Refining a nanobody against a STAS domain protein from Shewanella

The target, a STAS domain-containing protein from Shewanella: MKFIPLAHHNAAMVVLPSQVIMSQTATLRMAIIRQLESGSHRLVMDLSQVEYIDSSGLSILISVLKKAKQLGGDVVLLSPTPGVRALIELTRLHQIFTLFENREAACEYICSPAAAKAS

The starting nanobody (VHH), numbered sequentially along the chain, as the target is: EVQLLESGGGLVQPGGSLRLSCAASGRTFSDLAMAWFRQAPGKERELVSEIFSSGSTYYADSVKGRFTISRDNSKNTLYLQMNSLKPEDTAVYYCNAEDRRSPDVPQYWGQGTLVTVSS

Backbone model:
Amino acid sequence: MKFIPLAHHNAAMVVLPSQVIMSQTATLRMAIIRQLESGSHRLVMDLSQVEYIDSSGLSILISVLKKAKQLGGDVVLLSPTPGVRALIELTRLHQIFTLFENREAACEYICSPAAAKAS
Amino acid sequence: EVQLLESGGGLVQPGGSLRLSCAASGRTFSDLAMAWFRQAPGKERELVSEIFSSGSTYYADSVKGRFTISRDNSKNTLYLQMNSLKPEDTAVYYCNAEDRRSPDVPQYWGQGTLVTVSS
Repeated sequence: MKFIPLAHHNAAMVVLPSQVIMSQTATLRMAIIRQLESGSHRLVMDLSQVEYIDSSGLSILISVLKKAKQLGGDVVLLSPTPGVRALIELTRLHQIFTLFENREAACEYICSPAAAKAS
Repeated sequence: EVQLLESGGGLVQPGGSLRLSCAASGRTFSDLAMAWFRQAPGKERELVSEIFSSGSTYYADSVKGRFTISRDNSKNTLYLQMNSLKPEDTAVYYCNAEDRRSPDVPQYWGQGTLVTVSS
């Protein structure tokens, strides 16, 4: 898992590993929550390398979004693989998350003040 | 790779104006997200303004209505027009570029240019 800071200091990209499964869930959740608390309240979750994710892994996405929203930020998903996209749609997570296929568009959205809850 | 060089800093009285320039050399300038940061003595570097590759802009609340970010892609140059300058605007101003199309999101920084607002 890799954290990539963006120019807007409250924003970062999180590159998830190829497998996001129960044996790794506590460690991954803890690392992402620490990043949110240290000032990166706005995250792009890059799913492009994720080949397999189970229900524990999907719960990380939900937990991270809830925490980010509590801090006044947001989370968007980037480039889910076909298998992961199917799971997101099956579980209706695409109704909770904004999904992007374009990295530049995701970064612009997450760094934009309009996304920062003016409403 | 990209190299950035700031210019246009100096001493100015409160209420005055300055225009900062950032000359970029290297690959395609228009594809980069560009930003101005500033760092006052004893303080952390802060984001002042950002212009995205799409042309959308962002301003910190402390500078809205007074500063204008712009870019000239034909000259590979980023600008910051600073009007109605205040003593609290005194800082070293840094140009920043991010290539958000690349997976690693490389960042490039200039050396900085000093702006002093003092009577």

The site had two parts: a stretch near the target's N-terminus, running from strand residues K2, I4 and P5 into the loop L6, A7 and H8, and a helix carrying R103, E104, C107 and E108. All structures and outcomes here were computed, and none was tested by experiment.

At the start, the binder's CDR2 faced the helix, with S53, S54 and S56 hydrogen bonding to the target's two glutamates and F52 lying against them at E108. Framework residues F37 and L47 covered the target's A7 and H8, while CDR3 reached both parts of the site. Each trial altered the working design, meaning the best design so far, and was compared with it. Substitutions always refer to the binder.

Trial 1 combined Y58W, N96S and D104A, a probable large impairment. In CDR2, Y58 had rested against the target's H8 and P113. In CDR3, D104 had formed a salt bridge with the target's K2, while N96 had no consistent contact. The variant could not be placed reliably on the target. Alanine cannot pair with lysine, but any of the three substitutions may have contributed.

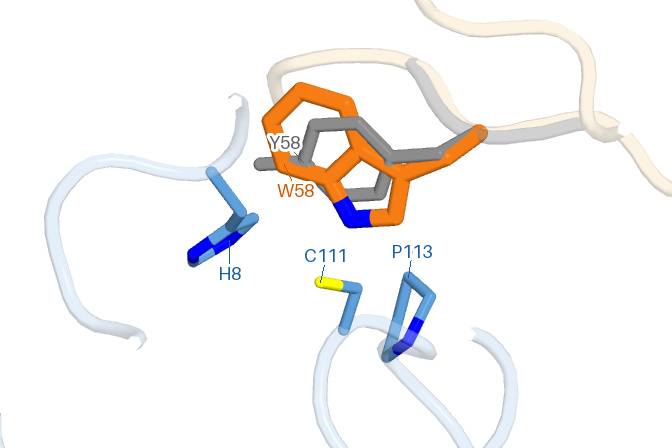
Y58W overlaid on the earlier pose near target H8, C111 and P113, with the old side chain gray, the new one orange and target residues blue. Dashes in these pictures mark polar contacts in a single prediction; some don't hold up in repeat predictions, and the text doesn't count them.

With F52N, R100L and R101N installed in trial 2, the binder was predicted to be far inferior, and its position became uncertain. F52 had contacted the target's E108 and C111, and the CDR3 arginines R100 and R101 had lain against its C107 and E104, respectively. Shrinking all three probably left too little surface against the helix.

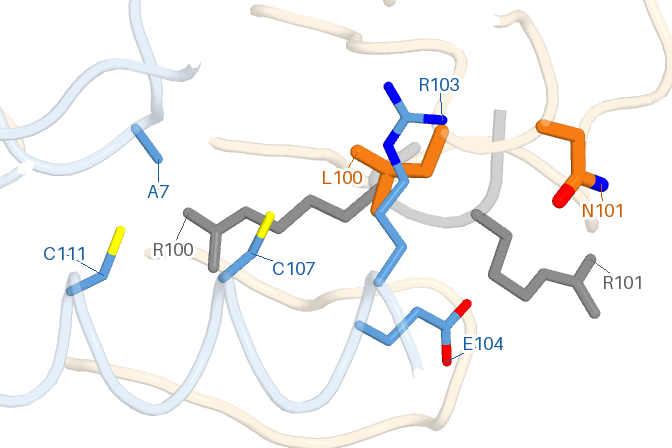
R100L and R101N near target R103, E104 and C107.

The S102F variant of trial 3 was a weaker predicted binder than the working design. S102, in CDR3, had only grazed the target's R103, so the old contacts do not explain the loss, and no dependable pose emerged. A bulky ring may have disturbed the loop's shape.

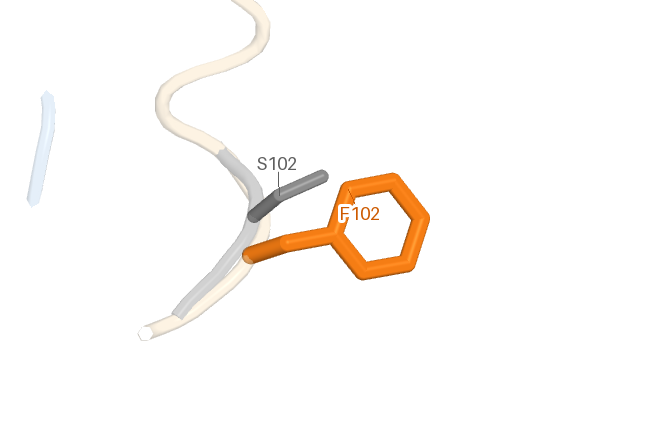
S102F, with no target residue close enough to be drawn.

Trial 4 entered S54F, Y58T and R101S, a large computed regression. Phenylalanine could not replace the hydrogen bond from S54 to the target's E108, and the smaller residues at 58 and 101 offered less surface to its H8, P113 and E104. Without a trustworthy pose, these possible costs could not be separated.

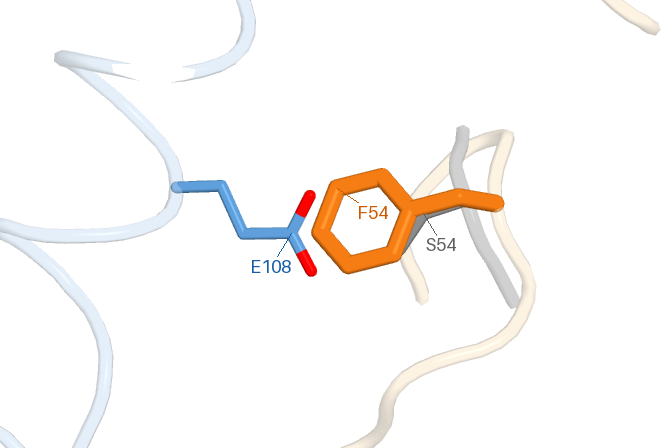
S54F overlaid on the earlier pose beside target E108.

Trial 5 tested R100N alone, a probable impairment that left the binding geometry unresolved. Arginine's long side chain had lain against the target's C107. A short, polar asparagine is presumably a poor cover for that fairly nonpolar spot.

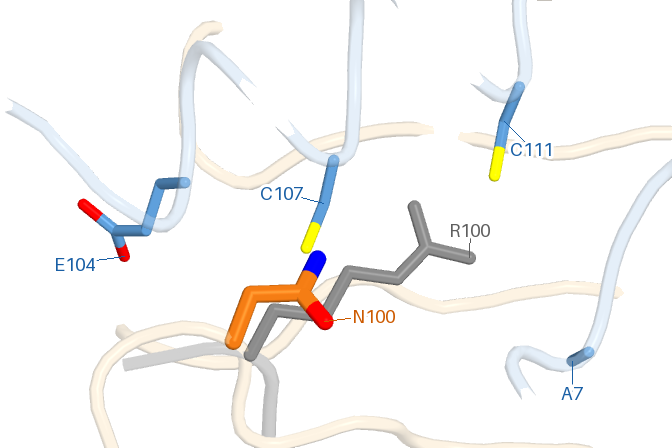
R100N near target A7, E104, C107 and C111.

With R100G and R101I in trial 6, the binder was expected to be much inferior. Both arginines had touched the target helix, and the variant found no settled position. Glycine leaves no side chain to meet the target's C107 and can loosen a loop, while isoleucine offers no positive charge to its E104.

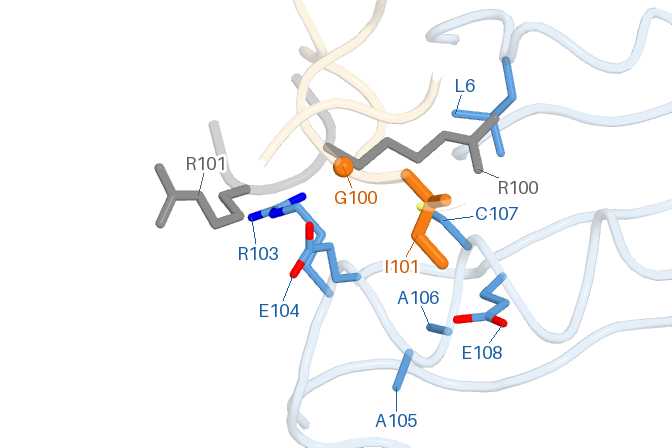
R100G and R101I overlaid on the earlier pose near target R103, E104, C107 and E108.

The S54G variant of trial 7 was predicted to bind more weakly, and it too lacked a reliable pose. This substitution removed the hydroxyl that had bonded to the target's E108, suggesting that even this small polar contact helped hold CDR2 in place.

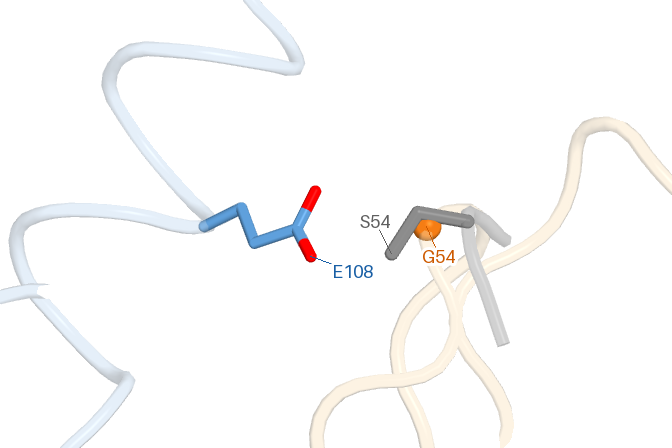
S54G beside target E108.

Trial 8 entered D104M, a steep predicted regression. The binder's aspartate had paired with the target's K2, which uncharged methionine cannot do, and the complex could no longer be modelled with confidence. Since nothing else changed, the aspartate itself appeared important, plausibly through that salt bridge.

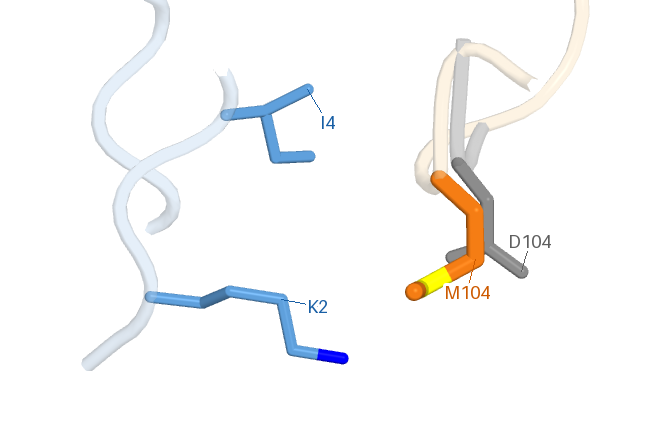
D104M near target K2 and I4.

Trial 9 brought together S53G, S54D and Y58L, probably a severe impairment. The serines had hydrogen bonded to the target's E104 and E108, and the tyrosine had covered its H8 and P113. No clear pose remained. Besides the loss of both serine hydroxyls and the ring, placing an aspartate beside a glutamate would be expected to cause repulsion.

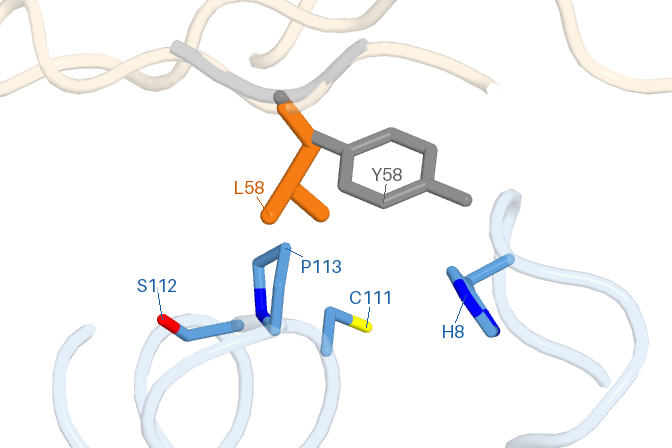
Y58L overlaid on the earlier pose near target H8, C111 and P113.

With S56R and R100F in trial 10, the binder was predicted to be superior. F100 lay against the target's E104 as well as C107, the arginine's old partner. R56 gave up the serine's hydrogen bond to the target's E108 and only brushed S112 and A115. Elsewhere, binder E98 lost its contact with L6, and R101 its contact with E104. A broad ring may cover this helix better than arginine or the smaller residues tried before, although the trial did not isolate it. Both substitutions joined the working design.

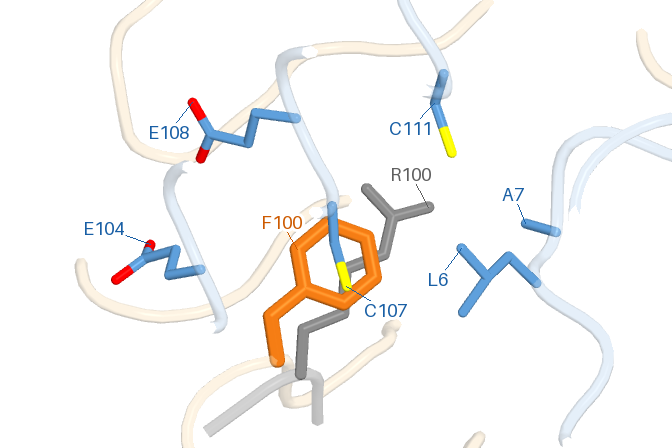
R100F near target L6, A7, E104 and C107.

The F52V and D104W variant of trial 11 was a far weaker predicted binder, with no credible placement. Valine offered less than the ring that had met the target's E108 and C111. The binder's D104 only skimmed the target's I4 in this working design, so a broken salt bridge is not a sure explanation; tryptophan's bulk may also have mattered.

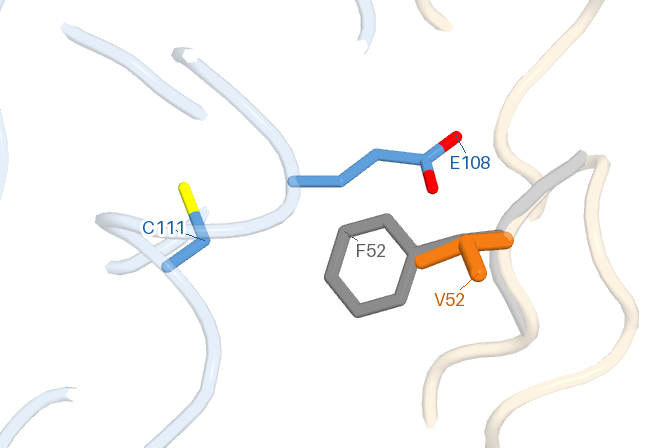
F52V overlaid on the earlier pose near target E108 and C111.

Trial 12 entered N96Y, a computed improvement that was carried forward. Asparagine had hardly reached the target's A7, whereas tyrosine sat against it. Binder E98 stopped packing on that alanine, and E50 in CDR2 gained a hydrogen bond to the target's H8. An aromatic face is a natural partner for a methyl group, and it probably seated the target's loop more snugly.

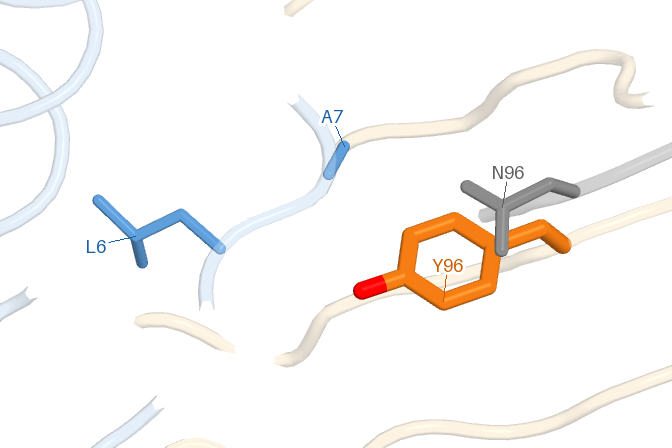
N96Y near target L6 and A7.

Trial 13 tested A33H in CDR1, a probable large impairment. Alanine had made only slight contact with the target's E104, while histidine reached its H9. Binder F52 and R101 picked up contacts with C111 and E104, respectively, but F37 left A7, F52 left E104, and S53 lost a backbone hydrogen bond to E104. The larger residue seems to have shifted the binder, costing more than its new contacts returned.

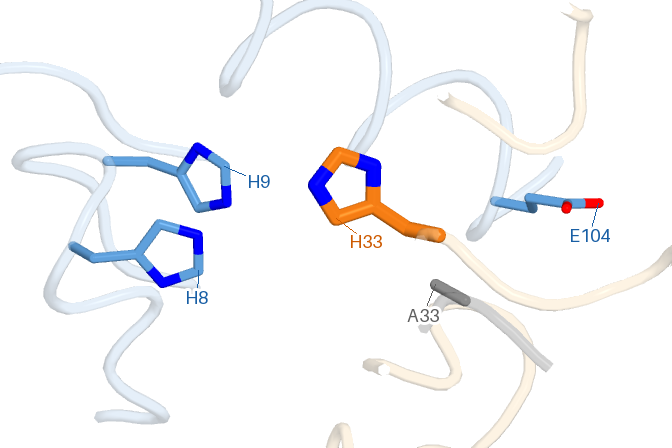
A33H near target H8, H9 and E104.

With E50V and F52N in trial 14, the binder was predicted to be greatly inferior and could not be positioned reliably. Valine could not keep the hydrogen bond from E50 to the target's H8, and asparagine lacked the ring that now spanned its E104 and E108. Either loss could have been responsible.

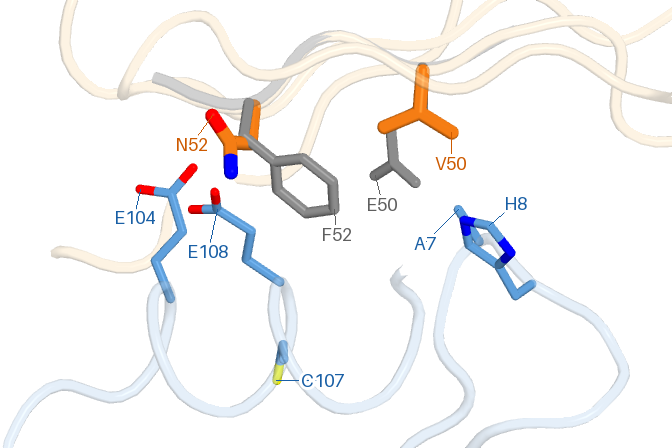
F52N and E50V overlaid on the earlier pose near target H8, E104 and E108.

The S53N variant of trial 15 was expected to bind more weakly. Serine had made both backbone and side-chain hydrogen bonds to the target's E104. Asparagine kept the backbone bond but otherwise just leaned on the glutamate, and binder F52 lost contact with it. The short hydroxyl apparently fitted a geometry that the longer amide could not.

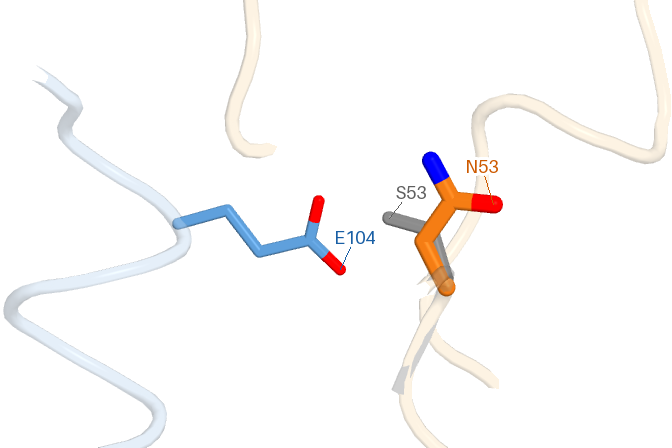
S53N beside target E104.

Trial 16 entered Y96R, a predicted regression. Arginine scarcely touched the target's A7, which tyrosine had covered, and binder E98 lost its hydrogen bond to that residue's backbone. Length alone evidently did not replace a flat ring against this small nonpolar residue.

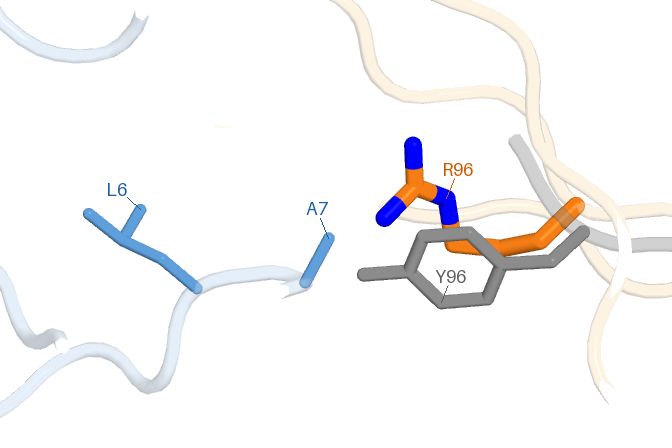
Y96R near target L6 and A7.

Trial 17 combined R56N, E98Q and V105A, a probable improvement. R56 had by now been lying against the target's E108 and bonding to its backbone; N56 kept the contact and bonded to the glutamate itself. In CDR3, Q98 bonded to the backbone of the target's P5, where E98 had bonded to that of A7, and binder Q107 gained packing against P5. A105 only grazed the target's I4 and M13, whereas valine had sat against I4. Amides can donate hydrogen bonds to both carboxylates and backbone carbonyls, which may explain the gain, but no single substitution could be credited. All three were kept.

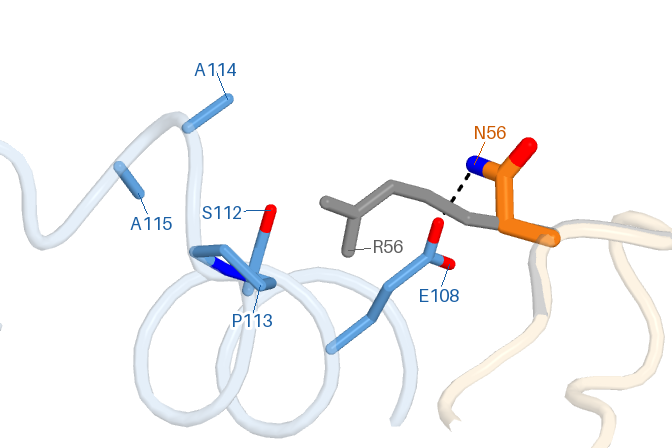
R56N near target E108, S112 and P113.

With F52Y in trial 18, the binder was predicted to be about equivalent, so phenylalanine stayed. Both rings lay against the target's E104 and E108, and the hydroxyl added no new contact. Together with the losses in variants carrying asparagine or valine here, this suggested that the ring was the useful feature.

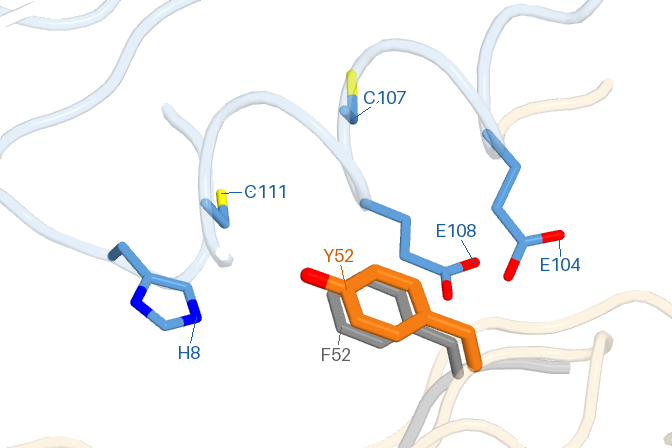
F52Y near target E104, C107 and E108.

The A33Y and D104V variant of trial 19 was a much weaker predicted binder. Tyrosine reached the target's A7, where alanine had only skimmed E104. Valine lost the salt bridge to the target's K2, present again in the working design, and hardly touched I4. Binder L47 left A7, Y58 moved from H8 to P113, and Q107 lost its bond to the backbone of P5. Each substitution echoed an earlier loss, so both may have contributed.

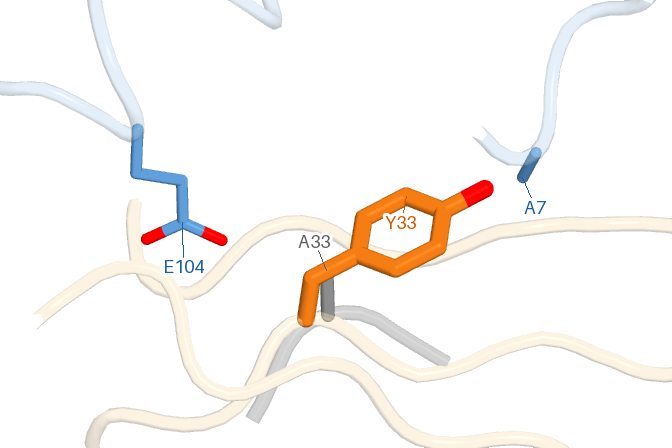
A33Y near target A7 and E104.

The best design overall came from trial 17 and differed from the start by S56N, N96Y, E98Q, R100F and V105A. It was predicted to bind far better than the starting nanobody, with a confidently modelled interface.

Its sequence: EVQLLESGGGLVQPGGSLRLSCAASGRTFSDLAMAWFRQAPGKERELVSEIFSSGNTYYADSVKGRFTISRDNSKNTLYLQMNSLKPEDTAVYYCYAQDFRSPDAPQYWGQGTLVTVSS

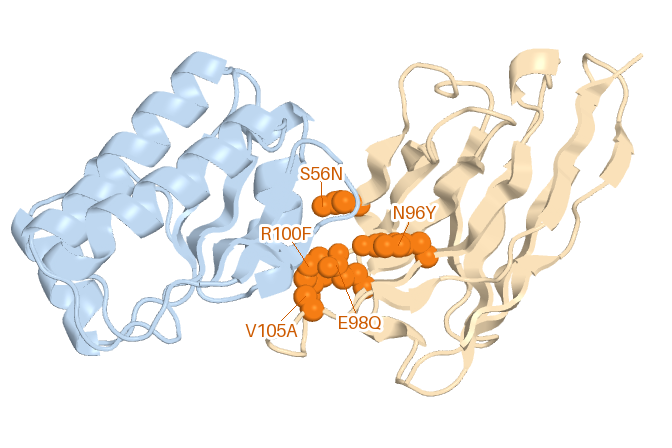
The final complex, with the target pale blue, the binder pale orange and side chains that differ from the start as orange spheres.

Against the target's helix, the predictions favor aromatic rings flanked by small hydrogen-bond donors. Binder position 52 took phenylalanine or tyrosine across E104 and E108. Phenylalanine at 100 covered the target's L6, R103, E104 and C107, while backbone hydrogen bonds tied binder residues 100 and 102 to R103. Serines at 53 and 54 and asparagine at 56 supplied donors to the two target glutamates.

Along the target's N-terminal stretch, the predictions favor tyrosine at binder position 96, joining F37 and L47 around A7, with E50 and Y58 meeting H8. Glutamines at 98 and 107 bonded to the backbone of the target's P5, and aspartate at binder position 104 paired with its K2. Support for positions 50, 56, 58, 98 and 100 is less direct, because those residues were only introduced or replaced alongside others.

The predictions argue against bulky residues at binder positions 33 and 102, smaller side chains at 52 and 100, arginine at 96, and replacing S53, S54 or D104 with any of the residues tried.